# A minibinder for outer dynein arm-docking complex subunit 4

The target was outer dynein arm-docking complex subunit 4, from Sauria.

Target sequence: PGLGMAAVPVGTFPGFMTEGTLLYRRGEYGKALACFDNALKLRAEDKHCLVARSKCYLRLGDMENSLKDAEASLQNDKTFPKVNAHSFPFCLMGN

Starting binder sequence: MSKKKKLSKEEKLKKYEKKAGKLIQAFKTDAEISNKEIDEKAKEGGEDEESAEERKALLEDLDETKEDVKQAMERYKAKILKKQ

All structures and binding effects described here were computed, not measured.

## Binder helix 1 and the target surface around Leu67

As for round 1, with p.Ala26Asp, p.Ser34Leu and p.Ala72Pro, predicted binding ended up far worse than for the parent, the best design so far. Binder Ala26 had rested against target Ala70 and Leu74. The variant could not be placed reliably, so explanations were tentative: a charge may have suited that nonpolar patch poorly, or proline may have distorted helix 2.

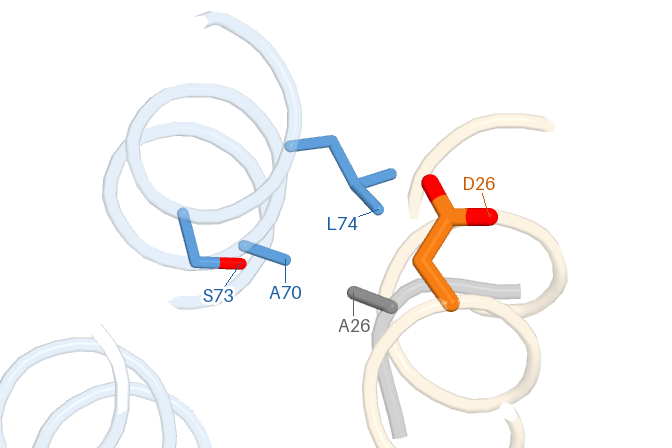
Binder p.Ala26Asp, laid onto the parent's pose, with the old side chain gray, the new one orange and target Ala70, Ser73 and Leu74 blue. Here and below, any dashes link polar atoms that lie close in one sampled model; a bond that most other predictions lack is treated as absent in the text.

When the binder took on p.Lys22Pro, p.Glu37Lys and p.Ala72Met in round 2, the result was a predicted loss of binding. Pro22 still touched target Leu67 but gave up lysine's salt bridge to Glu71, and Lys37 lost a hydrogen bond to target His48. New packing of Met72 against target Leu58 and Met63 apparently did not compensate.

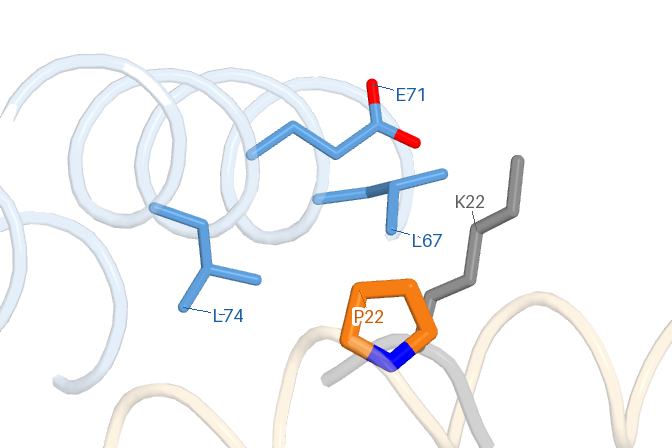
Binder p.Lys22Pro with target Leu67, Glu71 and Leu74.

Following p.Leu23Tyr, p.Leu58Lys and p.Thr65Ser in round 3, the target was predicted to be bound far worse. Binder Leu23 had sat among target Met63, Ser66 and Leu67. Tyrosine kept these neighbours and added hydrogen bonds to the target backbone, but may have been too bulky. Ser65 only grazed target Lys55, where threonine had packed, and binder position 58 stayed unengaged.

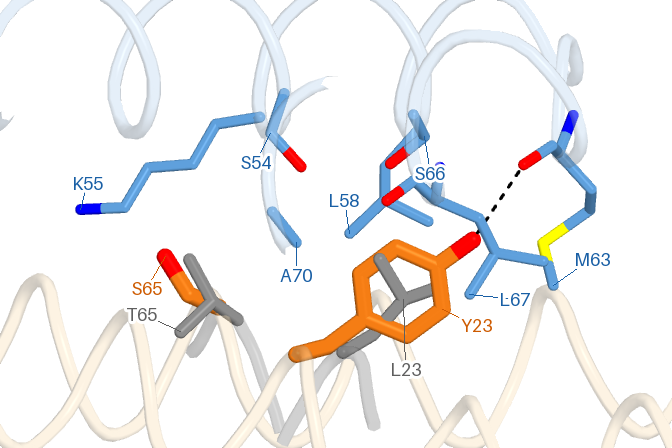
Binder p.Leu23Tyr and p.Thr65Ser with target Lys55, Met63, Ser66 and Leu67.

Round 4 introduced p.Ser34Thr and p.Glu37Leu, with little predicted consequence for complex formation. Thr34, like serine, merely brushed target His48. Leu37 traded glutamate's hydrogen bond to that histidine for packing against target Ala85, perhaps an even exchange. The parent was retained.

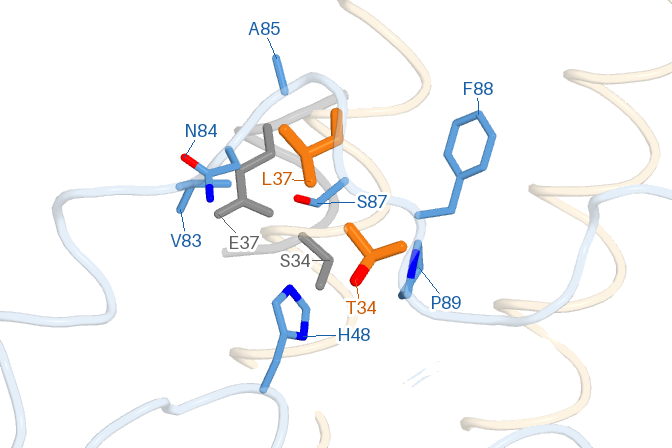
Binder p.Glu37Leu and p.Ser34Thr with target His48, Ala85 and Phe88.

## The middle of helix 1 and the target surface around Ser54

In round 5, the p.Phe27Tyr and p.Asp61Gln variant roughly paralleled the parent in predicted binding and was not kept. Binder Phe27 had lain against target Val51, Lys55 and Leu58; tyrosine, with its hydroxyl, added hydrogen bonds to target Ser54 and Ser66. Neutral Gln61 lost the salt bridge to target Lys55, so a gain and a loss may have cancelled.

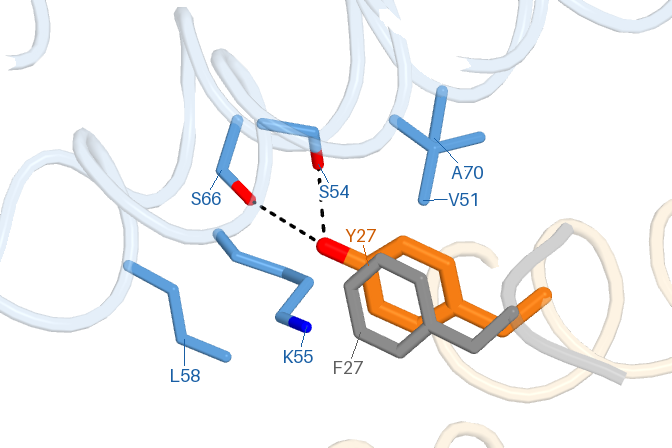
Binder p.Phe27Tyr with target Val51, Ser54, Lys55 and Ser66.

Set against the parent, round 6's p.Lys22Tyr, p.Phe27Met and p.Ser34Pro gave far worse predicted binding. Tyr22 lay against target Glu71 without a salt bridge, and Met27 kept only target Lys55 among the ring's former partners. Pro34 made no lasting contact and, lacking a backbone NH, may have disrupted helix 1.

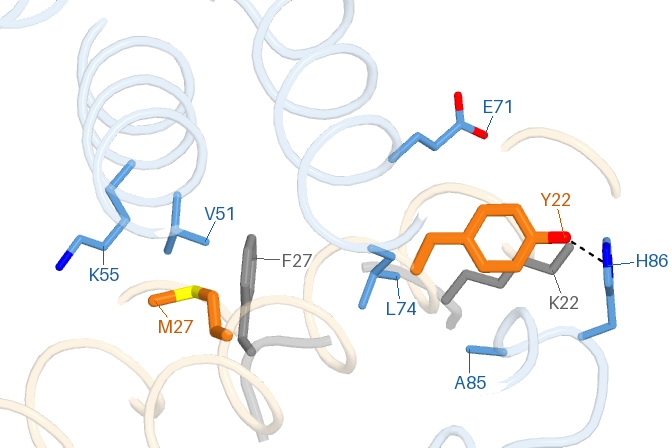
Binder p.Lys22Tyr and p.Phe27Met, with the parent laid onto the new pose, beside target Val51, Lys55, Glu71 and Ala85.

As for p.Ala26Gly and p.Glu54Asp in round 7, the binder ended up with far weaker modelled binding. Without alanine's methyl group, Gly26 lost contact with target Ala70 and Leu74. Binder position 54, previously unengaged, only skimmed target Leu92 and Asn95. Glycine, which also destabilizes helices, seemed the likelier cause.

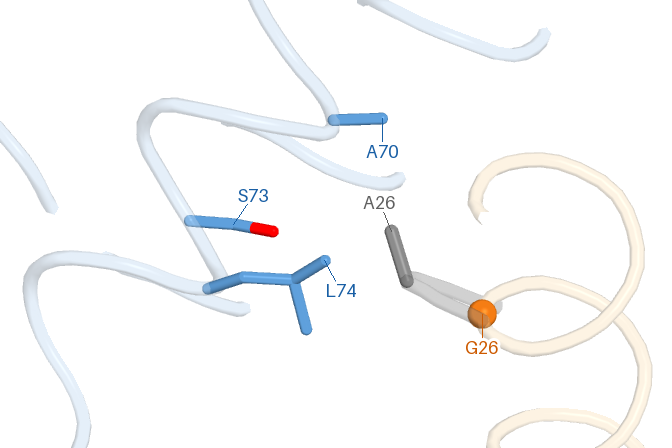
Binder p.Ala26Gly with target Ala70, Ser73 and Leu74.

Giving the binder p.Ile33Ala, p.Ser34Asn and p.Glu54Gln in round 8 resulted in a predicted loss of binding. Ala33 gave up a glancing contact with target Lys47, Asn34 gained a hydrogen bond to target His48, and Gln54 found no partner. Binder Thr29 left target Leu74, but had done so without penalty in round 4. The contacts offered no clear explanation.

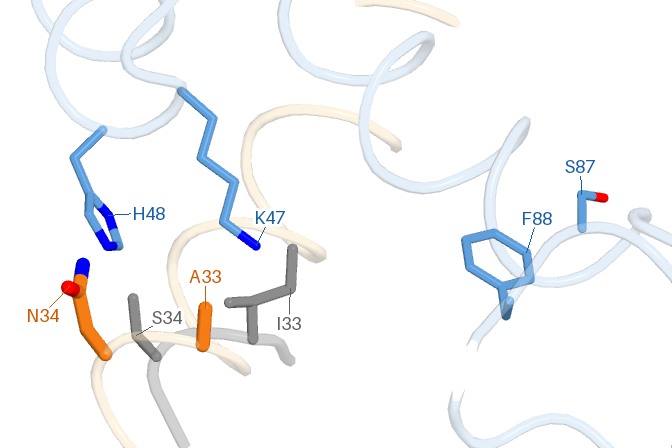
Binder p.Ile33Ala and p.Ser34Asn with target Lys47 and His48.

Following p.Phe27Tyr and p.Asp68Asn in round 9, the target was predicted to be bound better, and this variant became the parent. Tyr27 again hydrogen-bonded to target Ser54 and Ser66. Asn68 stayed against target Leu58 and Arg59, though without aspartate's salt bridge. Unlike in round 5, binder Asp61 remained paired with target Lys55, which may have let the hydroxyl pay off, but neither substitution was tested alone.

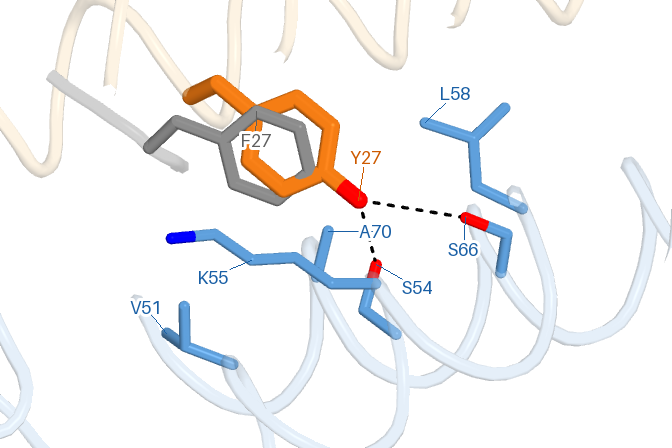
Binder p.Phe27Tyr with target Ser54, Lys55 and Ser66.

Round 10 combined p.Tyr27Phe, p.Ile33Glu and p.Lys41Arg, and the predicted consequence for complex formation was a loss. Phe27 still packed against target Ser54 and Lys55 but could not hydrogen-bond to the serines. Glu33 put a negative charge near target Asp77, where isoleucine had packed in the new parent, so repulsion may have contributed. Position 41 stayed clear of the target.

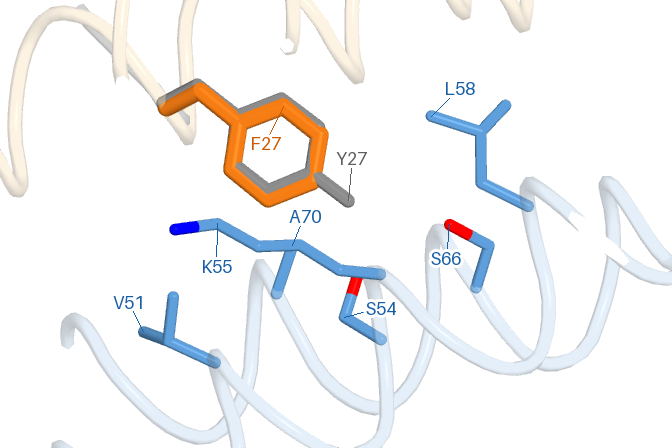
Binder p.Tyr27Phe with target Ser54, Lys55 and Ser66.

## Both helices and the target surface around Lys55

In round 11, the p.Thr29Val, p.Asp61Lys and p.Glu64His variant greatly underperformed the parent in predicted binding. Binder Asp61 and Glu64 had formed salt bridges with target Lys55 and Arg59; their replacements touched target Met93 and Asn95 instead. Val29 preserved the contact with target Leu74. Removing acids from beside a basic patch, and adding a positive charge, probably did the damage.

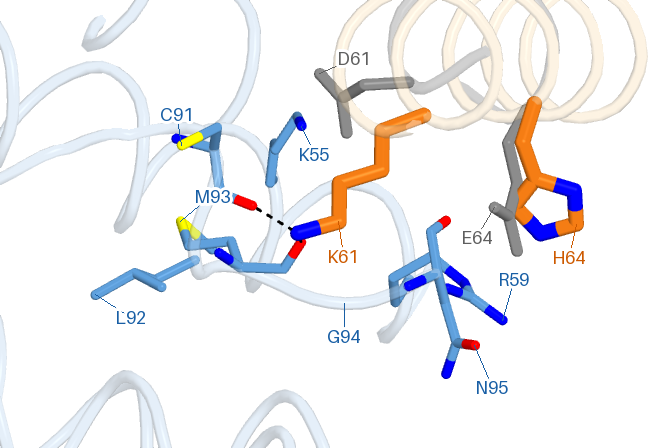
Binder p.Asp61Lys and p.Glu64His with target Lys55, Arg59, Met93 and Asn95.

Compared with the parent, round 12's p.Ile33Ser, p.Glu64Phe and p.Val69Ala gave worse computed binding. Phe64 replaced the salt bridge to target Arg59 with packing against that residue and target Leu58. The smaller Ser33 and Ala69 no longer reached target Asp77 and Leu58, respectively, and the new ring may not have repaid those losses.

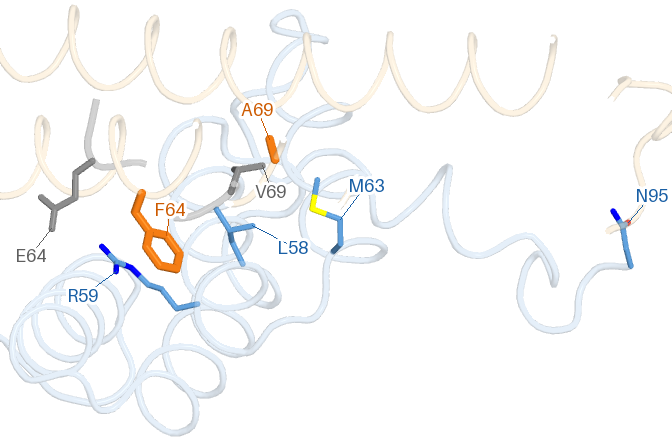
Binder p.Glu64Phe and p.Val69Ala with target Leu58, Arg59 and Met63.

As for p.Ala20Lys, p.Ala26Ile and p.Asp61His in round 13, predicted binding ended up far worse. His61 offered target Lys55 a hydrogen bond and packing in place of a salt bridge. Ile26 still met target Ala70 and Leu74, though its bulk may have helped displace the binder. Lys20, like alanine, hardly reached target Met63.

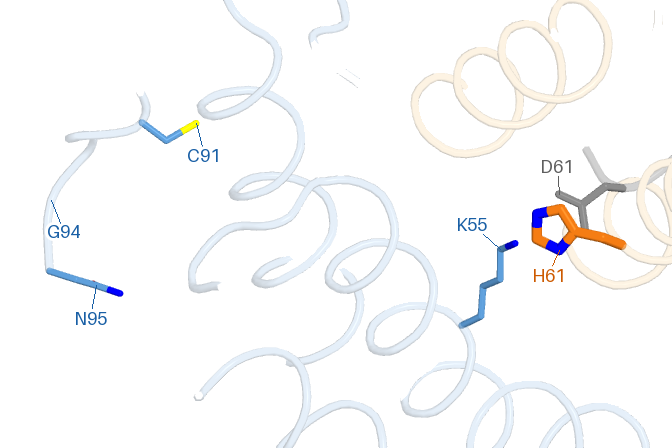
Binder p.Asp61His with target Lys55 and Cys91.

When the binder took on p.Lys4Leu, p.Glu44Ala and p.Glu54Gln in round 14, the result was a predicted improvement, and all three were carried forward. Gln54 packed against target Leu92, whereas glutamate had had no stable partner. Positions 4 and 44 stayed off the interface, and binder Glu64 lost its salt bridge to target Arg59. The contacts explained little, especially as Gln54 had made none in round 8.

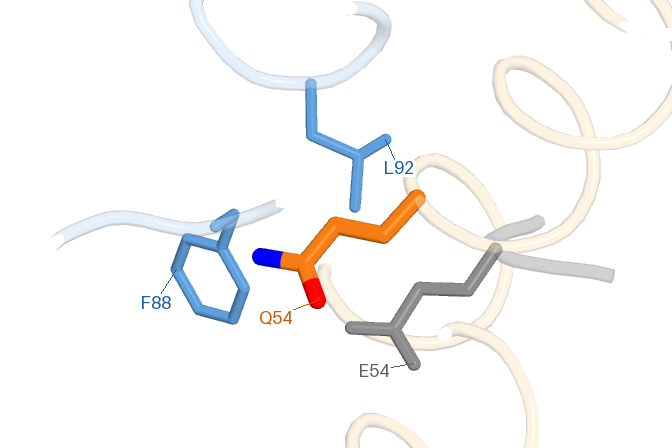
Binder p.Glu54Gln with target Phe88 and Leu92.

Following p.Tyr27Ser, p.Glu37Tyr and p.Gln71Trp in round 15, the target was predicted to be bound far worse than by the new parent. Ser27 had a hydroxyl but apparently lacked the reach to bond with target Ser54 and Ser66, and the ring's packing vanished. Tyr37 exchanged a salt bridge with target Lys47 for contact with Pro89. Binder position 71 remained unengaged.

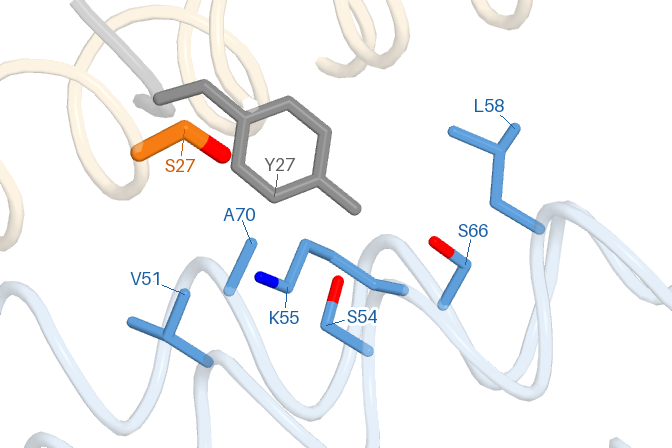
Binder p.Tyr27Ser with target Val51, Ser54, Lys55 and Ser66.

Round 16 brought p.Lys19Phe, p.Tyr27Leu and p.Thr65Glu, and with them a predicted loss in complex formation. Phe19 forfeited a salt bridge to target Glu64, and Leu27 the hydrogen bonds to the target serines. Where threonine had made only light contact, Glu65 bonded to target Tyr24 and Arg59, but binder Asp61 lost its pairing with target Lys55.

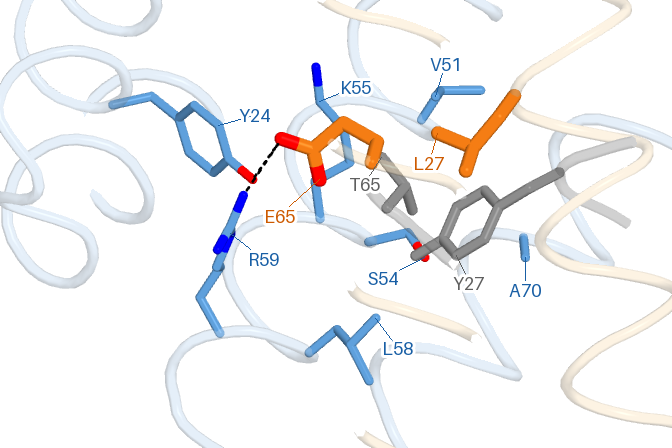
Binder p.Tyr27Leu and p.Thr65Glu with target Tyr24, Ser54, Lys55 and Arg59.

In round 17, the p.Ile33Ala and p.Thr65Asp variant underperformed the parent in predicted binding. Ala33 lost faint contacts with target Lys47 and Leu74. Asp65 formed a salt bridge to target Lys55 as binder Asp61 lost its own, suggesting that the new acid merely took over an existing partner. Binder Lys19 also lost its bridge to target Glu64.

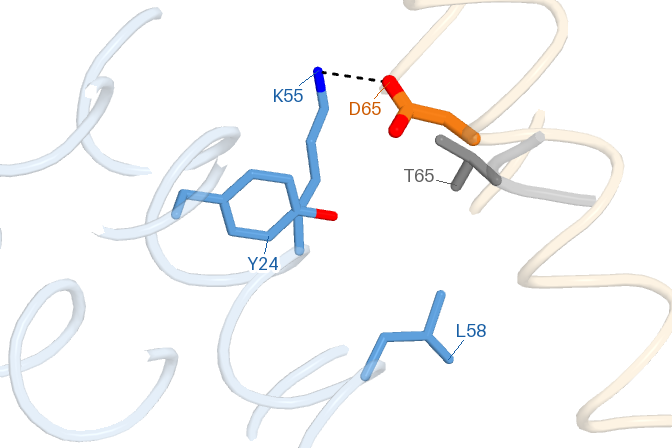
Binder p.Thr65Asp with target Tyr24, Lys55 and Leu58.

## The whole interface

The best design came from round 14 and was predicted to bind far better than the starting binder. It carried p.Lys4Leu, p.Phe27Tyr, p.Glu44Ala, p.Glu54Gln and p.Asp68Asn.

Final binder sequence: MSKLKKLSKEEKLKKYEKKAGKLIQAYKTDAEISNKEIDEKAKAGGEDEESAEQRKALLEDLDETKENVKQAMERYKAKILKKQ

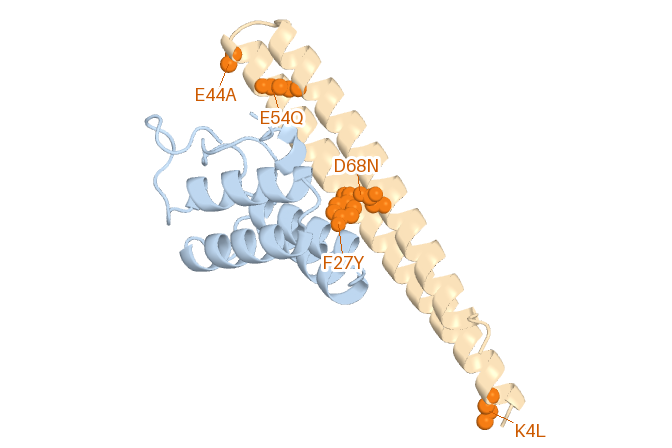
The final complex, with the target pale blue, the binder pale orange and side chains that differ from the start as orange spheres.

Because substitutions always came in groups, preferences at single positions remained inferences. On helix 1, the predictions favored tyrosine at 27, with a ring to pack against target Lys55 and a hydroxyl to reach Ser54 and Ser66. They favored leucine at 23 against target Met63 and Leu67, alanine at 26 against target Ala70, and lysines at 19 and 22 near target Glu64 and Glu71.

On helix 2, they favored aspartate at 61 opposite target Lys55, valine at 69 against target Leu58, and neutral amides at 54 and 68, beside target Leu92 and Arg59. They disfavored designs with prolines in the helices, a larger or absent side chain at 26, a nonaromatic residue at 27, a positive charge at 61, or an added acid at 33 or 65.